A minibinder on the helical face of DpsA

The surface of the DpsA protein that the binder covered was almost entirely helical. It offered a strip of aliphatic and aromatic side chains, bordered by charged residues and continuing into a stretch of small and polar ones. The binder was a helical miniprotein of 92 residues.

Target sequence: MEPFLRGGLLTPIDDISVEAPASNEFNIFLHFVNVLEGIKTQIKNVHWASLKLPNRDKRGAHLYLDDFVEVVGDFQDTVAESATGITGISFDFNTVHGIAFNASSTAELMEYIKSKTIEFYNSLPTSAMYAGIKSETETFINNIVIYIYRFRLTE

Starting binder sequence: SAETEAEADARVVRGMVKLARNNPDFLERMYRKYAPDPDAEVPADLSDAELEALAEARYRDLLEAIAGGGGEPDPEALRVLREFYDHVLRNQ

The predicted pose of the binder on its target:
Amino acid sequence: MEPFLRGGLLTPIDDISVEAPASNEFNIFLHFVNVLEGIKTQIKNVHWASLKLPNRDKRGAHLYLDDFVEVVGDFQDTVAESATGITGISFDFNTVHGIAFNASSTAELMEYIKSKTIEFYNSLPTSAMYAGIKSETETFINNIVIYIYRFRLTE
Amino acid sequence: SAETEAEADARVVRGMVKLARNNPDFLERMYRKYAPDPDAEVPADLSDAELEALAEARYRDLLEAIAGGGGEPDPEALRVLREFYDHVLRNQ
Repeated sequence: MEPFLRGGLLTPIDDISVEAPASNEFNIFLHFVNVLEGIKTQIKNVHWASLKLPNRDKRGAHLYLDDFVEVVGDFQDTVAESATGITGISFDFNTVHGIAFNASSTAELMEYIKSKTIEFYNSLPTSAMYAGIKSETETFINNIVIYIYRFRLTE
Repeated sequence: SAETEAEADARVVRGMVKLARNNPDFLERMYRKYAPDPDAEVPADLSDAELEALAEARYRDLLEAIAGGGGEPDPEALRVLREFYDHVLRNQ
């Protein structure tokens, strides 16, 4: 038996690369953790540059984005914890750097966040072990819709 | 033929019921918040009608949260919410 029997996902079929399937699943989570890191960065960019936004967007970007970045960070922590809980694989040092994207309005920002979140949701296997993170992703979508409303209130 | 608001609402409720059927943690959170006795154990045999009632209560809270307590729900927030539950219904 390979040394990964208890620390990795080992099936009864002993010569299948168990770490490769676990590594593939972990990489789904690692990728999304990096997407969320880039989202947090761009939230701060839009927040700090809010005076350059159209008047409809200035106030929402100024008032609500600091709160929303914390909501994103809490969900990112949940995604990272779920990755380790499901796969047994821990994050390594210097593996989360963020994936850059452009958004020049709260509407563009929220559309990107929604699309990437749905993409993540759809990438998860149907196994019962993913039920918890699917539920948490639904909660995050609920937060996305509430903040879309909040940004539109400040128009 | 254009979908009515009632038909779109029913579809979101069906998505929430599907999540509850497939996700025990989601069912427990929904049941404890919206059932008459939040301390009761989640019944093992909830009917579709009972789940729909809980999901309707949850959806009503979301609609109120994106409507400011009395107005129409924000159309962009509602679009995103409906889009997500469409993906829930398409997933096995």

Every structure and every effect on binding described here was computed rather than measured. Each step made a replacement in the current lead, the best design up to that point, and was judged against it.

The first step, A77L, made the modelled interaction much weaker. In the fourth helix of the binder, A77 had rested against the target's V145 and I148, and with leucine there the complex could no longer be placed with confidence. Leucine is hydrophobic like those neighbours, but it needs far more room than the methyl group of alanine, and the surfaces probably met too closely to admit it. Alanine was kept.

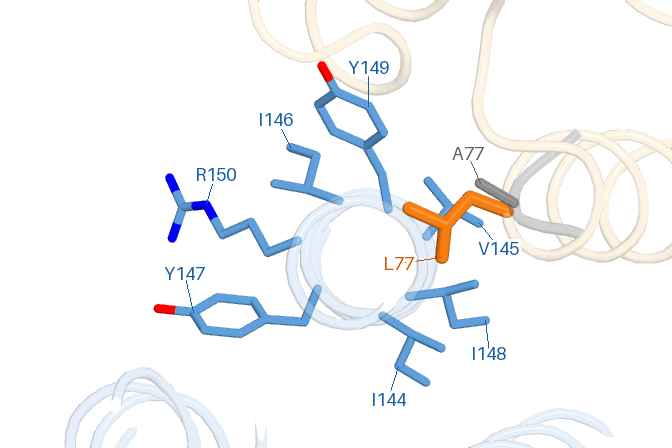
A77L laid onto the earlier design's pose near the target's V145, I148 and Y149, with the old side chain in gray, the new one in orange and target residues in blue. The close-ups each come from a single predicted structure, whose polar contacts are dashed; the text follows the consensus of the predictions, so the two can differ.

With R29I, in the binder's second helix, the modelled interaction weakened. Arginine had made hydrogen bonds to the target's S135 and T139, whereas isoleucine only grazed S135. The hydrogen bond from binder R58 to target N142 also disappeared. The short, nonpolar side chain apparently gave up polar contacts without gaining useful packing in return, and the lead was unchanged.

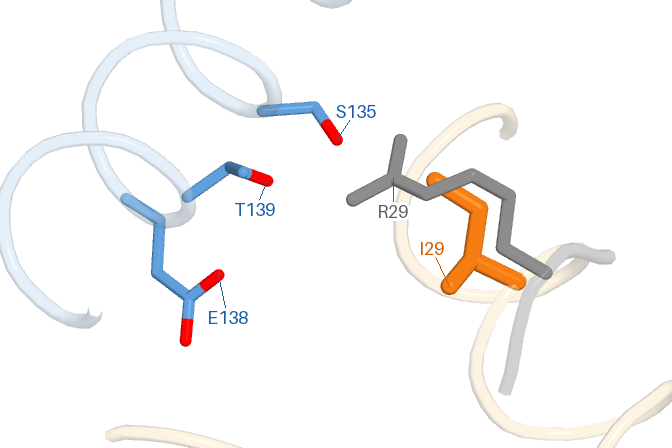
R29I beside the target's S135, E138 and T139.

L81T, in the fourth helix, also gave a weaker modelled interaction. Leucine had packed against the target's V145, which the smaller, more polar threonine scarcely reached. Elsewhere, binder R58 and L62 lost their contacts with target N142, and binder A77 lost its contact with target I148. The spread of these losses suggested that leucine helped seat the surrounding helices, and it stayed in place.

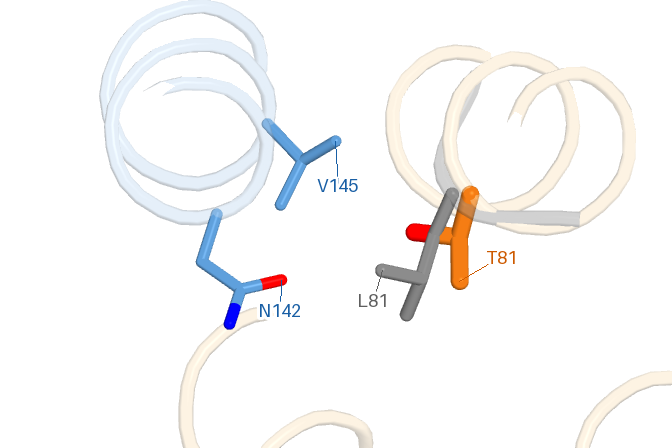
L81T with the target's N142 and V145.

The next step, E83Q, lowered the modelled strength of the interaction. Binder E83, on the same helix, had lain against the target's K114 and I118 and formed a salt bridge with the lysine. Glutamine preserved the packing and made a hydrogen bond to K114. Because the two side chains are nearly identical in shape, the loss most likely reflected the missing negative charge. Glutamate was retained.

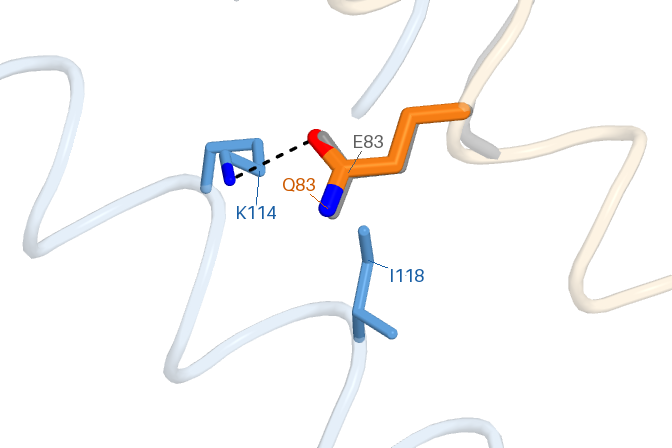
E83Q next to the target's K114 and I118.

When A77R was tried, the modelled interaction became far weaker. The binder alanine's close fit against target V145 and I148 gave way to a complex with no reliable arrangement. Arginine would have brought both bulk and charge to a tight hydrophobic spot, although the earlier leucine result suggested that bulk alone could be enough. The replacement was discarded.

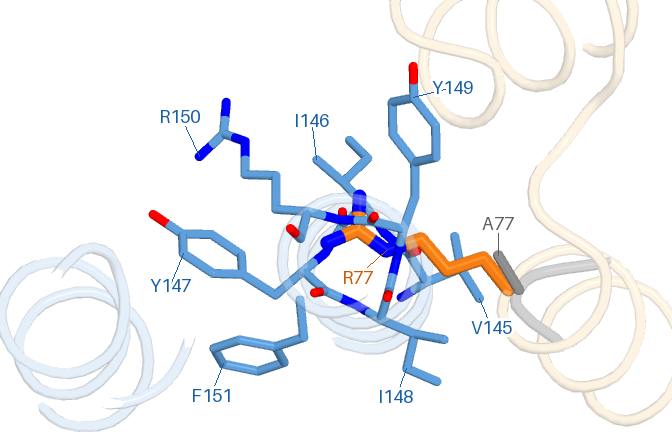
A77R laid onto the earlier design's pose, near the target's V145, I148 and Y149.

D74I weakened the modelled interaction sharply. From the loop before the binder's fourth helix, D74 had packed against the target's Y149 and R152 and formed a salt bridge with the arginine. The isoleucine variant had no dependable docked structure. Isoleucine cannot pair with a charge, and aspartate just ahead of a helix often stabilizes its first turn, so either loss may have contributed. The lead kept its aspartate.

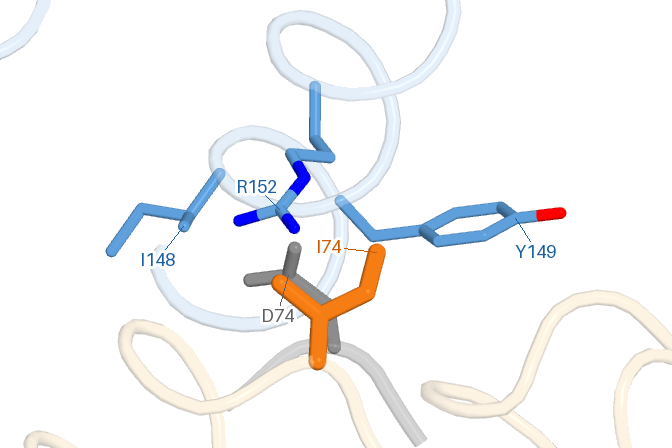
D74I with the target's I148, Y149 and R152.

A65M left the modelled interaction about as strong as before. In the binder's third helix, alanine and methionine both packed against the target's I146, and the longer side chain found no new partner. This position seemed to have spare room but little to gain from filling it, so the replacement was not carried forward.

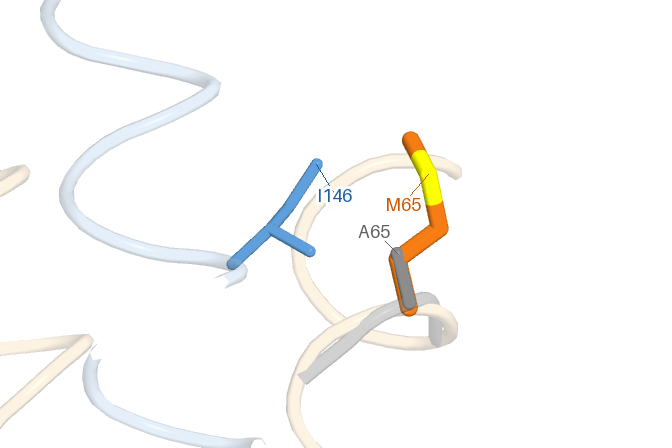
A65M beside the target's I146.

After A77T, the modelled interaction was much weaker. Where the binder's alanine had fitted against target V145 and I148, threonine left the docking uncertain. It is only modestly larger, but it branches close to the backbone, carries a hydroxyl and suits a helix less well. Taken with leucine and arginine, the result pointed to a site with room for little more than a methyl group, and A77 remained.

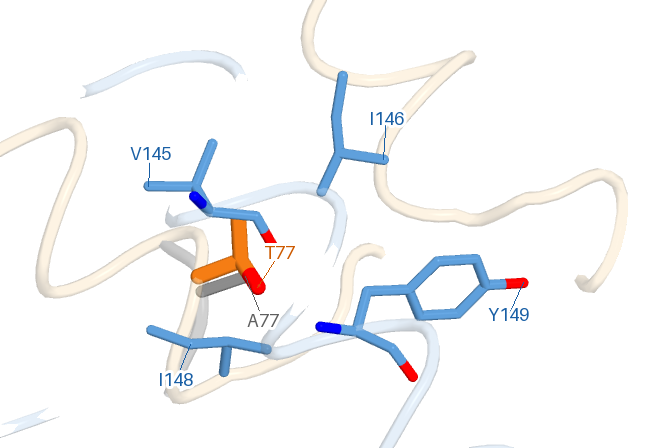
A77T laid onto the earlier design's pose among the target's V145, I146, I148 and Y149.

L62N, in the third helix, produced a large drop in the modelled interaction. Leucine had packed against the target's N142, but asparagine made only marginal contact with it. Binder N23 gained a hydrogen bond to the backbone of target A131, while binder R58 lost its bond to N142, and binder Y85 and V88 lost their packing on target E138 and Y121, respectively. Asparagine seemed to surrender nonpolar bulk without finding a polar partner, and it was dropped.

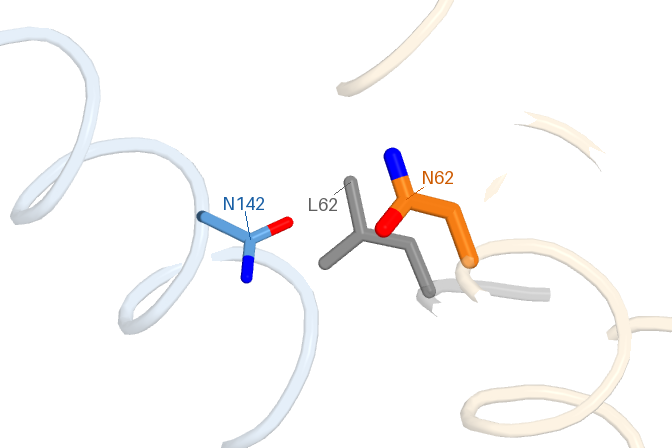
L62N facing the target's N142.

L62T made the modelled interaction stronger. In place of leucine's packing, threonine formed a hydrogen bond with the target's N142. Binder D25 came to rest on target A131, and binder N23 bonded to that residue's backbone. The bond from binder R58 to N142 was lost. The N23 and R58 changes had also accompanied asparagine, so threonine's own hydrogen bond was a likelier source of the gain. This variant became the current lead.

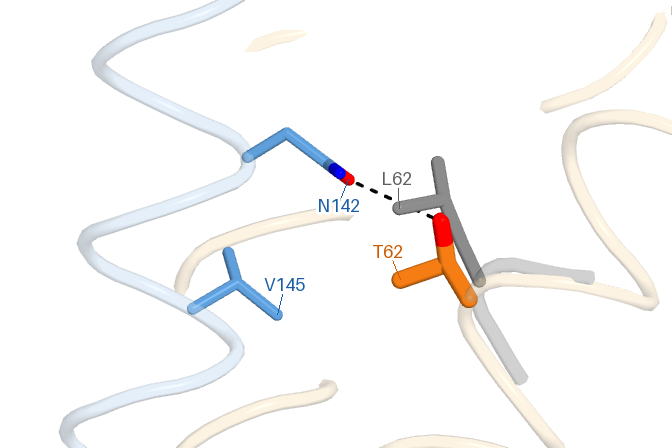
L62T with the target's N142 and V145.

Made on that lead, T62S greatly weakened the modelled interaction. Serine kept a hydroxyl, yet it lost the hydrogen bond and hardly met the target's N142. Binder F26 gained a backbone hydrogen bond with target S135, but binder D25 and E76 lost their packing on target A131 and R152, respectively. Threonine's extra methyl group may have filled space and held the hydroxyl in position. That reading also fitted leucine, which had bulk alone, faring better than asparagine. Threonine stayed.

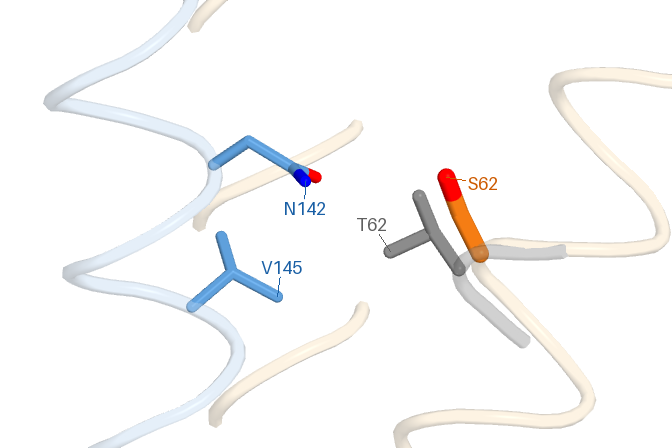
T62S near the target's N142 and V145.

V80Y left the modelled interaction far weaker. Valine, in the binder's fourth helix, had nestled among the target's K114, V145 and I148, and no trustworthy binding arrangement emerged with tyrosine. A large, rigid ring probably could not fit the space that a compact aliphatic group had filled. The lead retained V80.

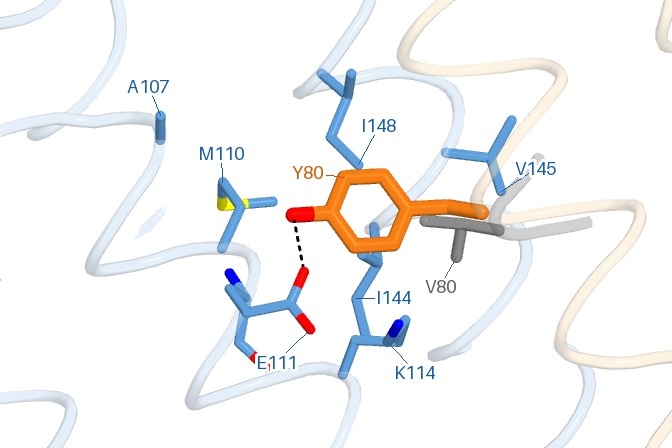
V80Y among the target's E111, K114, I144, V145 and I148.

With F84I, the modelled interaction again lost much of its strength. One helical turn further along the binder, F84 had packed against the target's Y121, E138 and I141, whereas the isoleucine variant could not be positioned with any certainty. Isoleucine is also hydrophobic, but it presumably lacked the reach and flat face needed to span those residues. Phenylalanine was kept.

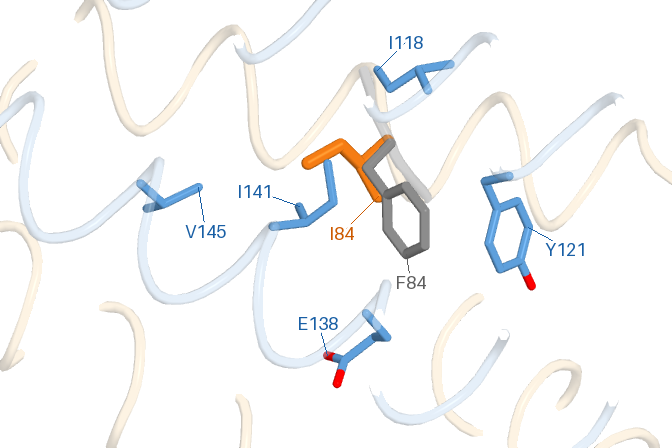
F84I laid onto the earlier design's pose, with the target's I118, Y121, E138, I141 and V145.

R29Y made no appreciable difference to the modelled interaction. In the current lead, binder R29 had a salt bridge with the target's E136 and a hydrogen bond to T139, while tyrosine merely brushed S135. Binder L19, N23 and F26 gained packing on target Y121, K134 and S135, respectively, and N23 lost its bond to the backbone of target A131. The new packing may have offset the polar losses, a compensation not seen with isoleucine in the earlier lead. Arginine remained, though it was evidently not indispensable.

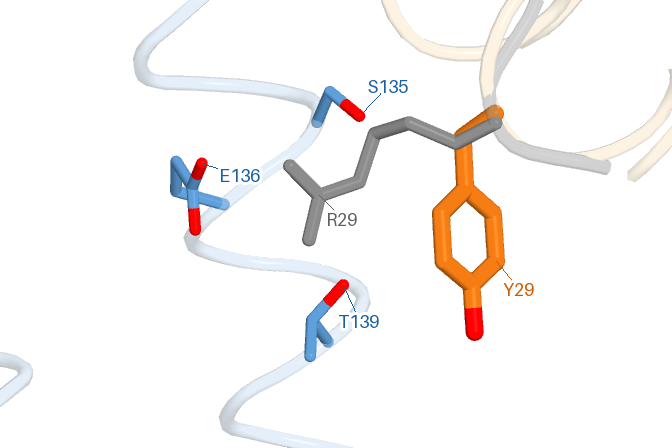
R29Y beside the target's S135, E136 and T139.

The modelled interaction grew stronger with D25V, in the binder's second helix. Aspartate had packed on the target's A131 and G132 and made a hydrogen bond to the backbone of G132. Valine gave up that bond, kept the packing and extended it to target S135. Such small residues leave a shallow surface with no positive charge to balance a carboxylate, which probably made a compact nonpolar group the better cover. D25V joined L62T in the current lead.

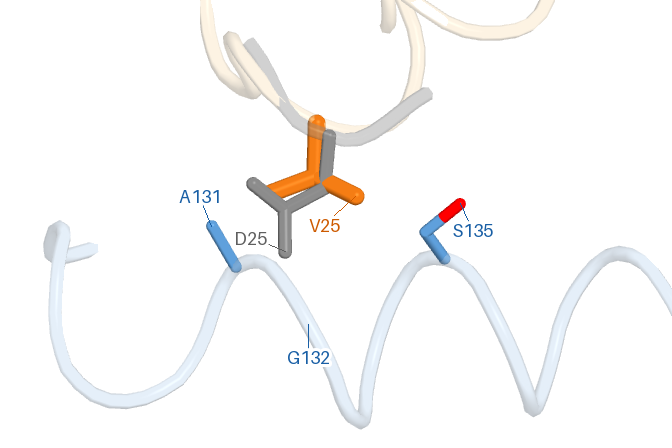
D25V against the target's A131, G132 and S135.

I66A weakened the modelled interaction. From the binder's third helix, isoleucine had packed against the target's V145, I146 and Y149, while alanine made only faint contact with V145 and Y149. The truncation most likely left that hydrophobic patch poorly covered, and I66 was retained.

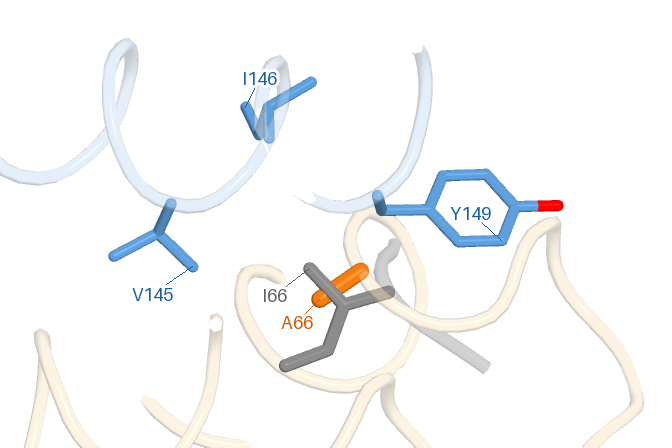
I66A with the target's V145, I146 and Y149.

Q92N, at the binder's C-terminus, left the modelled interaction essentially unchanged. Glutamine had formed a hydrogen bond with T126 in a loop of the target, and the asparagine variant reached the same residue through a backbone hydrogen bond. Side-chain length seemed to matter little at this end of the chain, and the replacement was not adopted.

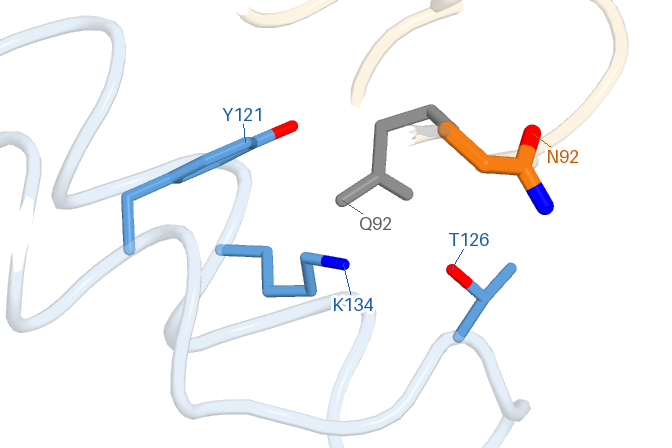
Q92N near the target's Y121, T126 and K134.

The best design overall was L62T+D25V. Its modelled interaction was far stronger than that of the starting binder, and its interface was predicted with confidence.

Final binder sequence: SAETEAEADARVVRGMVKLARNNPVFLERMYRKYAPDPDAEVPADLSDAELEALAEARYRDTLEAIAGGGGEPDPEALRVLREFYDHVLRNQ

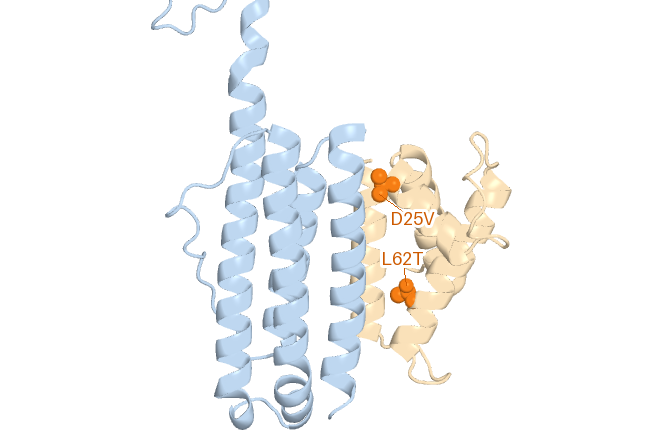
The whole final complex, with the target in pale blue, the binder in pale orange and the side chains changed by L62T+D25V as orange spheres.

Against this target, the predictions favored a closely fitted hydrophobic core built on the binder's fourth helix. That meant a very small side chain at 77 against target V145 and I148, a compact aliphatic one at 80, leucine at 81 on target V145, and an aromatic ring at 84 across target I118, Y121, E138 and I141. From the third helix, isoleucine at 66 covered target V145, I146 and Y149. Around this core they favored acidic residues at binder positions 74 and 83, paired with target R152 and K114, threonine at 62 to bond with target N142, and valine at 25 over target A131, G132 and S135. Binder positions 65 and 92 tolerated the replacements tried, and 29 accepted tyrosine but not isoleucine. The changes to avoid, on these predictions, were added bulk at 77 or 80, smaller side chains at 66, 81 or 84, loss of charge at 74 or 83, and serine or asparagine at 62.